# Variants of a nanobody designed against desulfoferrodoxin

Target, desulfoferrodoxin: MRSKIAFFRCEVCGNLVELINNGGGELVCCGKPMVKLDPNTFDASTEKHVPAAERKDGKIYVTVGSVEHPMTEEHYIEWIAVVSDDGIERIELSPGNEPKAVFRDRNNVDVYAYCNLHGLWKSSLE

Starting nanobody (both chains are numbered sequentially): QVQLVETGGGLVQPGGSLRLSCTASGFKFNGYYMNWVRQAPGKGLEWLSLISNWSHRTSYADSVKGRFTISRDNAKNTLYLQMNSLQPDDTAVYFCARHDPDAPVGTVEGLDHWGQGTQVTVSS

In silico complex, binder last:
């Protein structure tokens, strides 16, 4: 699961999709190829965007990031996800929420955060 | 360096149309909301319109709603303003401006980088 997950964005309409099974085709939306999101590549503050995760009391606690990200209508974390070999758990956030989420504990996870302006960010927790 | 360059201004008769363009460089264009602002002769700055980074949200000042349309092409790093039904009161210098992510939308105070402006004159 972890090594196969991919996210794509349409730059026209803003559709964001997760590719669950890669059949090798090209994704097209609004007449243009969708853009594959490469995590941690946007030129923005890493300390506010890379998710900080820890295991505590049998759960995974995630804060985005080591310095808290804004949660305004204009600039916020849209969702946090934990990906393991067993699947994905994604929690949606709204402006005014804290940039935090709690997940069931899994071994060897990738943790993603998505900023409405600055794209996809990733860390890992073994 | 962040640069914003407006083009497409000119002289037009009342009731006419113009399309302004703004070419962006020196930053990740698709990571920012973008705005149009104008300044009429002898007047202050007036915020006109905003578009989100993937065009999923737009907003307009009441003075231009229904007549102006903001759009963007992220592949070309270009912001547009289609202006229809122009009237003499629309005469102004028109600016392209980048939204400061830490500021509320819909104000001139929330804009961190500006172009040089392009003149639009609506006259008989």
């Amino acid at each position: 699961m972890r090594s196969k997950i991919a996210f794509f964005r349409c730059e026209v309409c803003g559709n964001l999709v997760e590719l669950i099974n890669n059949g090798g085709g090209e994704l097209v939306c609004c007449g243009k190829p969708m853009v594959k999101l490469d995590p941690n590549t946007f030129d923005a503050s890493t300390e506010k965007h890379v998710p900080a995760a820890e295991r505590k009391d049998g759960k995974i606690y995630v804060t985005v990031g080591s310095v808290e990200h804004p949660m305004t209508e204009e600039h916020y974390i849209e969702w946090i996800a934990v990906v393991s070999d067993d699947g994905i758990e994604r929690i949606e956030l709204s402006p005014g929420n804290e940039p935090k989420a709690v997940f069931r504990d899994r071994n060897n996870v990738d943790v993603y955060a998505y900023c409405n302006l600055h794209g996809l960010w990733k860390s890992s927790l073994e | 360096q962040v640069q914003l360059v407006e083009t497409g201004g000119g002289l037009v008769q009342p009731g006419g149309s113009l399309r302004l363009s703004c070419t962006a460089s020196g930053f990740k264009f698709n990571g920012y909301y973008m705005n149009w602002v104008r300044q009429a002769p002898g007047k202050g700055l007036e915020w006109l319109s905003l578009i989100s980074n993937w065009s999923h949200r737009t907003s307009y000042a009441d003075s231009v709603k229904g007549r102006f349309t903001i759009s963007r092409d992220n592949a070309k790093n270009t912001l547009y303003l289609q202006m229809n039904s122009l009237q003499p009161d629309d005469t102004a210098v028109y600016f392209c401006a980048r939204h400061d992510p830490d500021a509320p939308v819909g104000t001139v105070e929330g804009l961190d980088h500006w172009g040089q402006g392009t003149q639009v004159t609506v006259s008989s």

All structures and changes in binding described here are computed predictions, not measurements.

## The CDR loops

The first variant has serine in place of Ala103, a CDR3 residue that only grazes target Glu74. The edit is computed to be neutral. Ser103 makes no lasting contact, and the starting design remains the template, the best design so far against which each variant is compared.

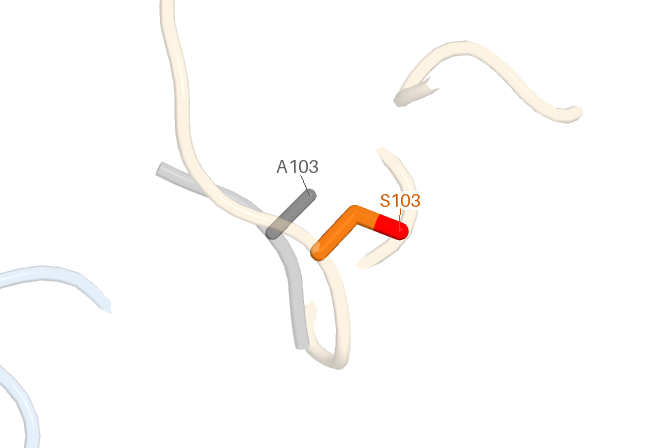
Serine in place of Ala103, with the old side chain gray and the new one orange; target residues, blue in other close-ups, are too distant to be drawn. Dashes in these pictures mark polar contacts in a single prediction; some don't hold up in repeat predictions, and the text doesn't count them.

The next variant has histidine in place of Tyr33 in CDR1 and glycine in place of Trp54 in CDR2. Tyr33 rests on target Leu117, and Trp54 on target Arg9, Glu11 and Gly14. The result is a predicted loss. The variant cannot be placed reliably on the target; removing aromatic surface is a plausible cause, but neither edit is isolated.

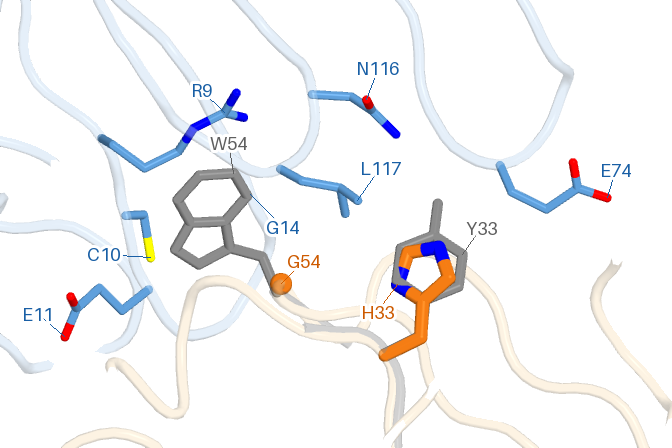
Histidine in place of Tyr33 and glycine in place of Trp54, overlaid on the template's pose near target Arg9, Glu11, Gly14 and Leu117.

Lysine in place of Arg57 in CDR2 comes with proline in place of Val105 in CDR3. Arg57 hydrogen-bonds to the backbone of target Glu73, and Val105 lies against target Glu74. The pair gives a large predicted gain and becomes the template. Lys57 forms a salt bridge with Glu73, Pro105 keeps the Glu74 contact, and binder Asp102 gains a hydrogen bond to target His75. Either the charge pairing or a stiffer CDR3 could contribute.

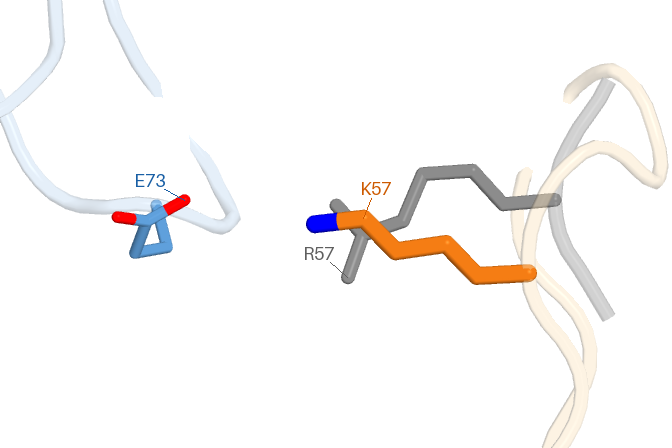
Lysine in place of Arg57, beside target Glu73.

Tyrosine in place of Gly31 adds a ring where CDR1 only brushes target Phe42, Leu117 and His118. Predicted binding is essentially unchanged, and the edit is not kept. Tyr31 hydrogen-bonds to target Arg9 and leans on Phe42, but binder Lys28 loses its own Phe42 contact, so the effects may cancel.

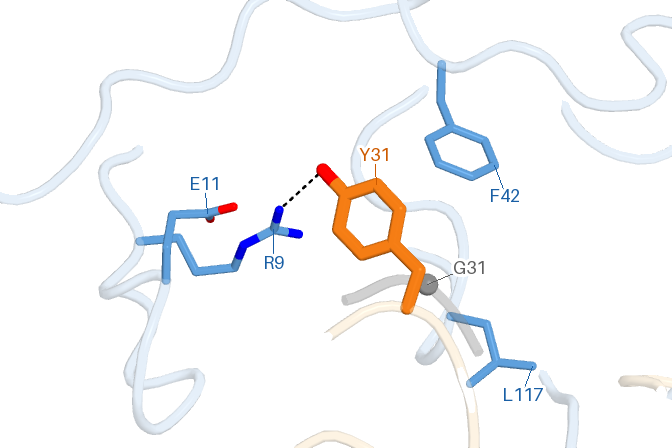
Tyrosine in place of Gly31, with target Arg9, Glu11, Phe42 and Leu117.

Proline in place of the same Gly31 is paired with aspartate in place of Asn53, which hydrogen-bonds to the backbone of target Asn116 and touches target Leu117. This is a far poorer predicted binder, with no dependable pose. Aspartate cannot donate a hydrogen bond as the amide can, and proline may distort CDR1; either could be responsible.

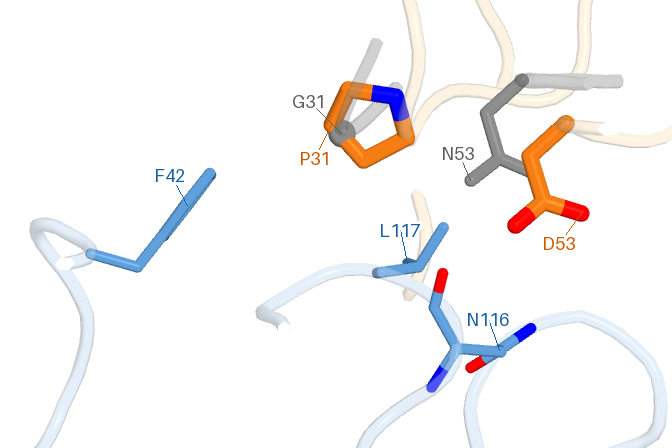
Proline in place of Gly31 and aspartate in place of Asn53, with target Phe42, Asn116 and Leu117.

## Around target Arg9 to Gly14, Phe42 and Glu73

Another variant has methionine in place of Trp54 and lysine in place of Pro105. In the template, Trp54 covers target Arg9 and Glu11 through Gly14, while Pro105 meets target Glu74. The combination is computed to be unfavorable. Met54 reaches only Cys13 and Gly14. Lys105 contacts Glu74 and forms a salt bridge with target Glu73, but binder Lys57 loses its own. The new bridge thus seems merely to replace an old one while coverage at position 54 shrinks.

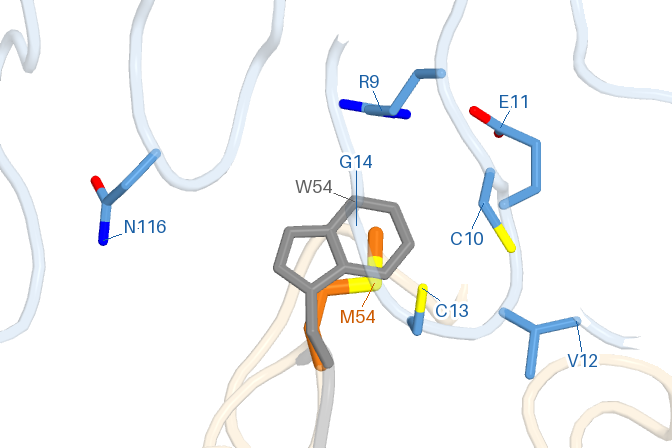
Methionine in place of Trp54, with target Arg9 through Gly14 and Asn116.

Alanine in place of Lys28 shortens a CDR1 side chain that lies on target Phe42. The edit is computed to be favorable and enters the template. Ala28 still meets Phe42, and binder His99 picks up contact with target Glu74. A small nonpolar group may suit the phenyl ring better than a flexible, charged chain.

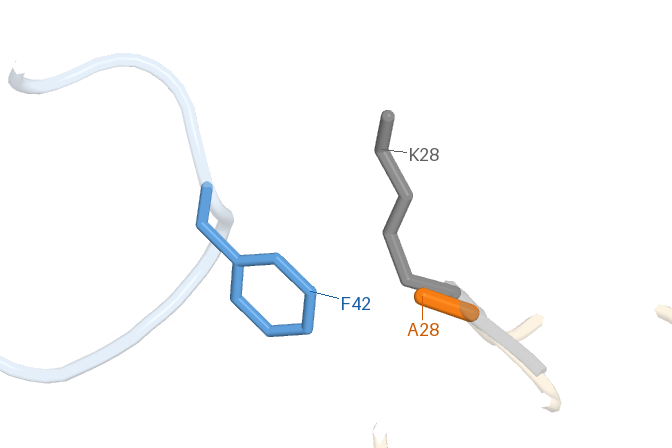
Alanine in place of Lys28, beside target Phe42.

Histidine in place of Trp54, as a single edit, changes the ring that spans target Arg9 and Glu11 through Gly14. A large predicted loss follows. His54 retains only Cys13 and Gly14, and binder Asn30 and Asn74 lose hydrogen bonds to the target backbone at Glu11 and Val12, although binder His56 gains one at Cys13. The broad indole probably both covers this segment and seats its neighbors.

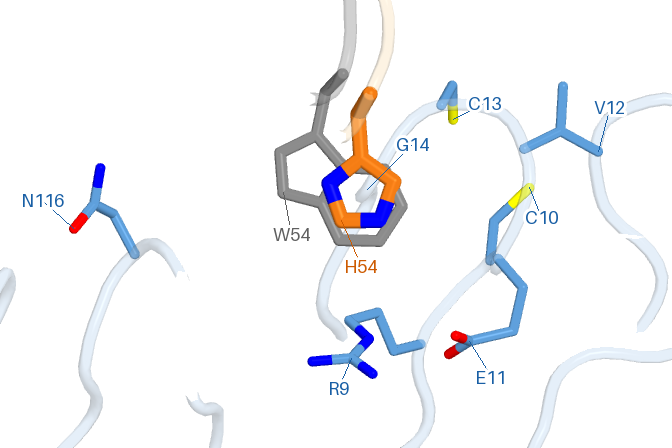
Histidine in place of Trp54, with target Arg9 through Gly14 and Asn116.

Arginine in place of Lys57 restores the starting residue at the salt bridge to target Glu73. The exchange is computed to be neutral, and lysine stays. Arg57 only skims target Glu73 and Glu74. The bridge therefore appears dispensable, which points to Pro105 as the likelier source of the earlier large gain.

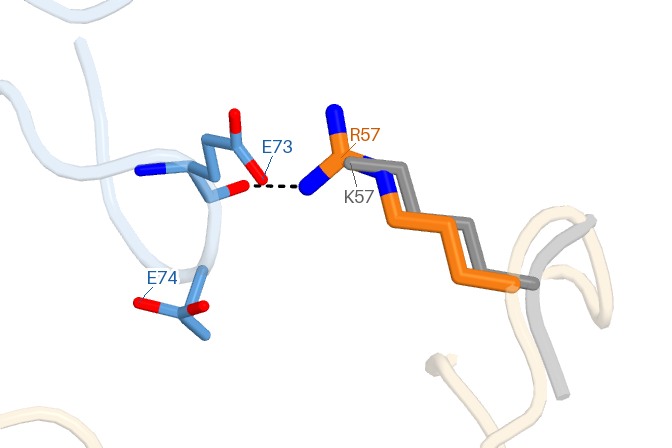
Arginine in place of Lys57, with target Glu73 and Glu74.

Isoleucine in place of Asn30 accompanies glycine in place of Asp102. Asn30 hydrogen-bonds to both the backbone and side chain of target Glu11, whereas Asp102 now has only glancing contact with target Pro70 and His75. The variant is a poorer predicted binder. Ile30 sits loosely near target Arg9, Glu11 and Leu117, and Gly102 has no stable partner. The lost Glu11 bonds are the likelier cause, though a more flexible CDR3 could also matter.

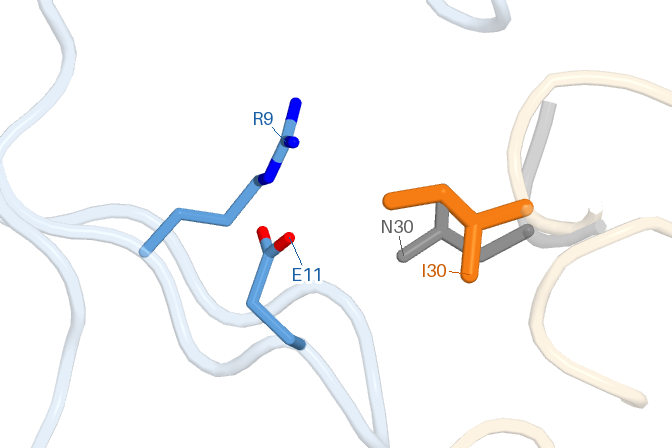
Isoleucine in place of Asn30, with target Arg9 and Glu11.

Tyrosine in place of Trp54 and arginine in place of Lys57 together alter the ring over the target's Arg9 to Gly14 segment and the bridge to target Glu73. There is no clear predicted gain or loss, so the template stands. Tyr54 hydrogen-bonds to Arg9 and covers Val12 through Gly14, while Arg57 pairs with target Glu74, which binder His99 no longer touches. Tyrosine seems large enough to do most of tryptophan's work.

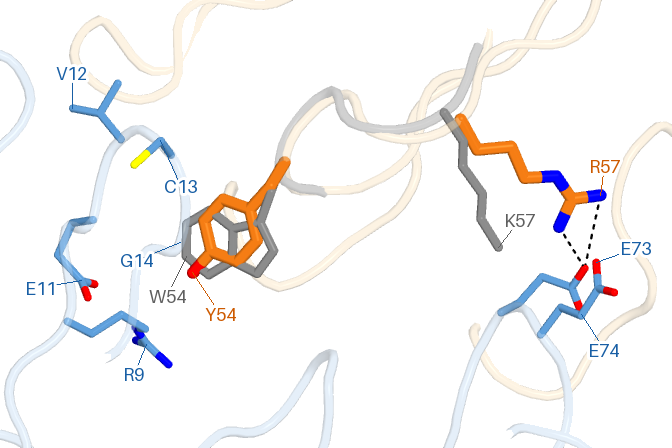
Tyrosine in place of Trp54 and arginine in place of Lys57, with target Arg9, Glu11 through Gly14, Glu73 and Glu74.

## Around target Leu117, Cys13 and Glu74

Serine in place of Tyr33 removes a ring that lies against target Glu74 and Leu117. The edit is computed to be unfavorable. Ser33 makes no persistent contact, presumably because it is too short to reach either residue.

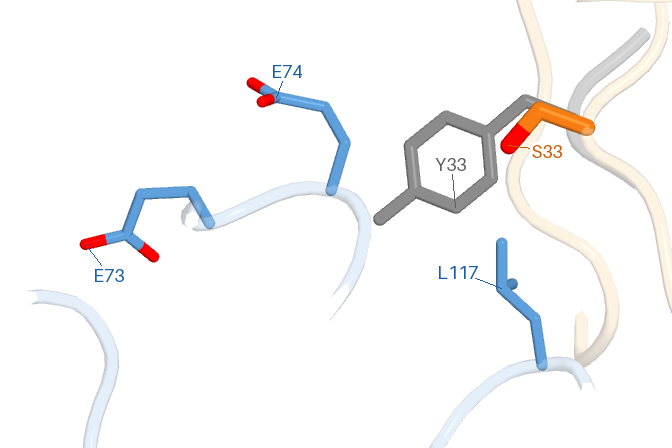
Serine in place of Tyr33, with target Glu73, Glu74 and Leu117.

Arginine in place of His56 changes a CDR2 residue with no regular target partner. This is a better predicted binder and becomes the template. Arg56 hydrogen-bonds to the backbone of target Cys13, and binder Lys57 adds a hydrogen bond to the backbone of target Glu73. Arginine's long reach and multiple donor groups may help anchor CDR2.

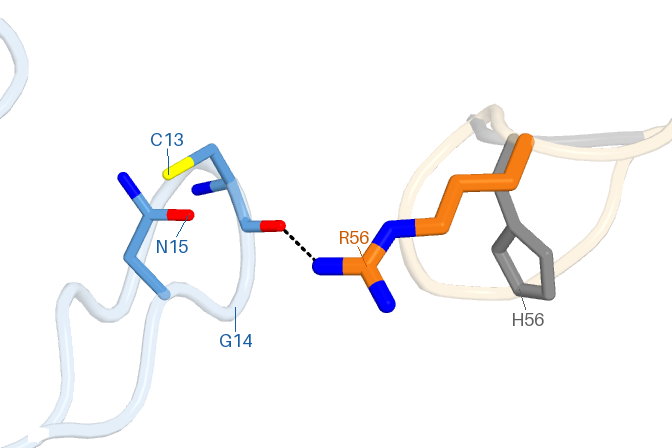
Arginine in place of His56, with target Cys13, Gly14 and Asn15.

Arginine in place of Lys57 recurs on this template, where the lysine holds target Glu73 by both a salt bridge and a backbone hydrogen bond. Predicted binding stays level, and lysine is retained. Arg57 lies along target Glu74 and pairs with its charge, while binder His99 loses contact with Glu74 and binder Ala75 with target Lys32. Either basic residue apparently suits this acidic patch.

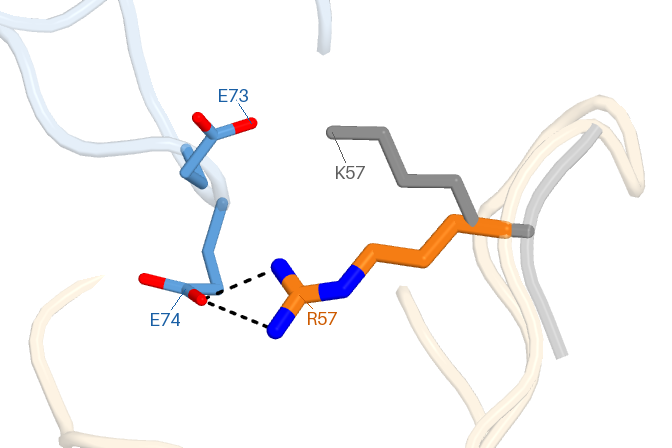
Arginine in place of Lys57, near target Glu73 and Glu74.

Aspartate in place of Trp54 and glutamate in place of Arg56 replace the ring covering the target's Arg9 to Gly14 segment and the donor to its Cys13 backbone. The predicted loss is large, and no trustworthy pose emerges. Lost packing, a lost donor and repulsion from target Glu11 are all possible causes.

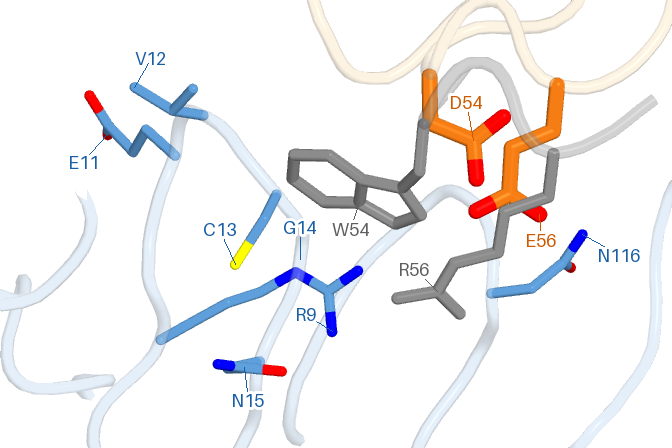
Aspartate in place of Trp54 and glutamate in place of Arg56, with target Arg9, Glu11 through Asn15, and Asn116.

Glycine in place of Arg56, alone, removes the side chain bonded to the backbone of target Cys13. The outcome is a predicted loss. Gly56 holds no contact, and binder Lys57 loses both links to target Glu73, suggesting that Arg56 also helps position its neighbor.

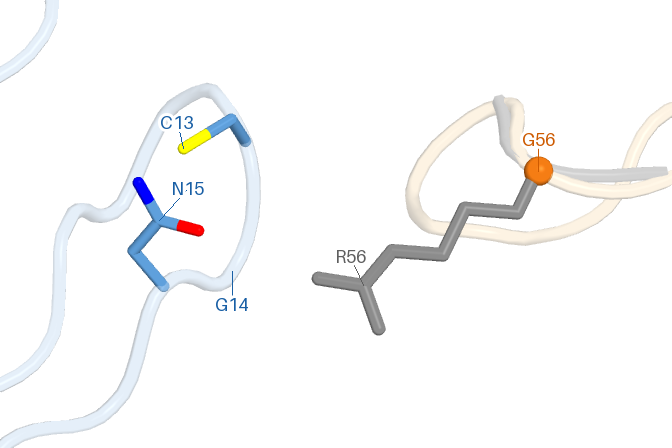
Glycine in place of Arg56, with target Cys13, Gly14 and Asn15.

Glutamine in place of Arg56, the partner of target Cys13, is combined with glutamine in place of Asp102, which brushes target Pro70 and His75. The pair is computed to be strongly unfavorable. Its position on the target is uncertain, so contacts cannot explain the size of the loss or divide it between the edits.

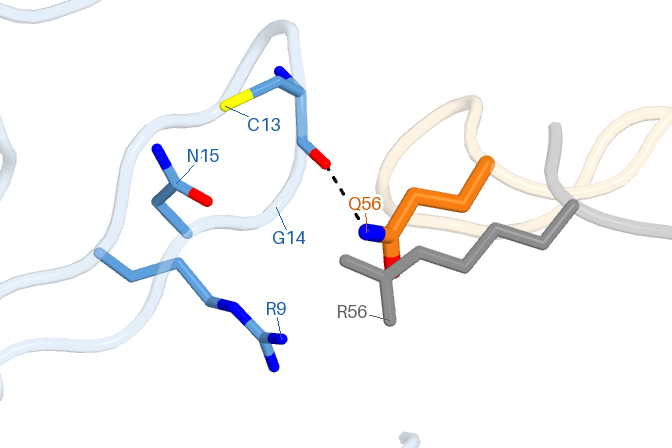
Glutamine in place of Arg56, with target Arg9, Cys13, Gly14 and Asn15.

A further variant has arginine in place of both Gly31 and Tyr33. Gly31 grazes target Leu117 and His118, and Tyr33 rests on target Glu74 and Leu117. It is a far poorer predicted binder. Arg31 reaches target Phe42 but sits near the like charge of target Arg9, while Arg33 keeps only Glu74. Binder Ala28, Ala75 and His99 lose their packing, although Pro101 gains contacts with target His75 and His118. Repulsion and the lost ring on Leu117 may both contribute.

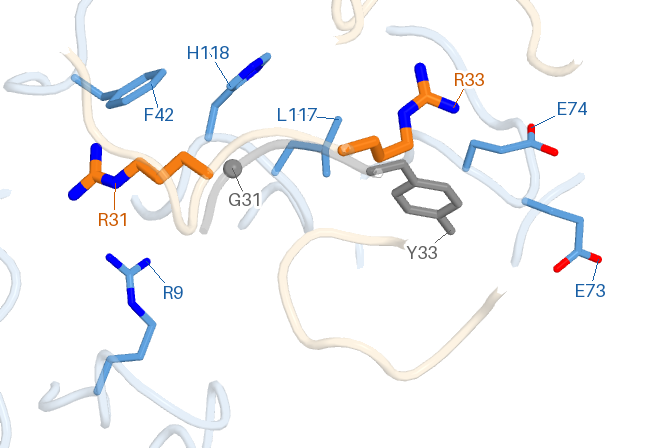
Arginine in place of Gly31 and Tyr33, with target Arg9, Phe42, Glu73, Glu74, Leu117 and His118.

## The interface as a whole

The best design carries Ala28, Arg56, Lys57 and Pro105. It is a far better predicted binder than the start, and its interface is modelled with confidence.

Final nanobody: QVQLVETGGGLVQPGGSLRLSCTASGFAFNGYYMNWVRQAPGKGLEWLSLISNWSRKTSYADSVKGRFTISRDNAKNTLYLQMNSLQPDDTAVYFCARHDPDAPPGTVEGLDHWGQGTQVTVSS

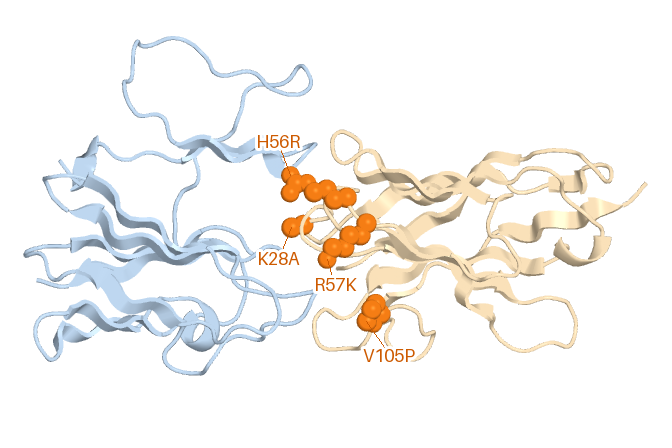
The final complex, with the target pale blue, the binder pale orange and side chains that differ from the start as orange spheres.

The predictions favor a large aromatic residue at binder position 54, tryptophan or possibly tyrosine, over the target's Arg9 to Gly14 segment. Hydrogen-bonding side chains surround it: binder Asn30 reaches target Glu11, and binder Arg56 and Asn53 reach the target backbone at Cys13 and Asn116. Support for the two asparagines comes only from paired edits.

Elsewhere they favor binder Tyr33 against target Leu117, and alanine over lysine at position 28 beside target Phe42. Target Glu73 and Glu74 accept lysine or arginine at position 57 about equally, and proline is probably preferred at 105.

They disfavor small or acidic residues at 54, loss of the ring at 33 and loss of the arginine at 56. Less certainly, they also disfavor proline or a positive charge at 31, near target Arg9. An added hydrogen bond or salt bridge need not improve predicted binding when it displaces an existing contact.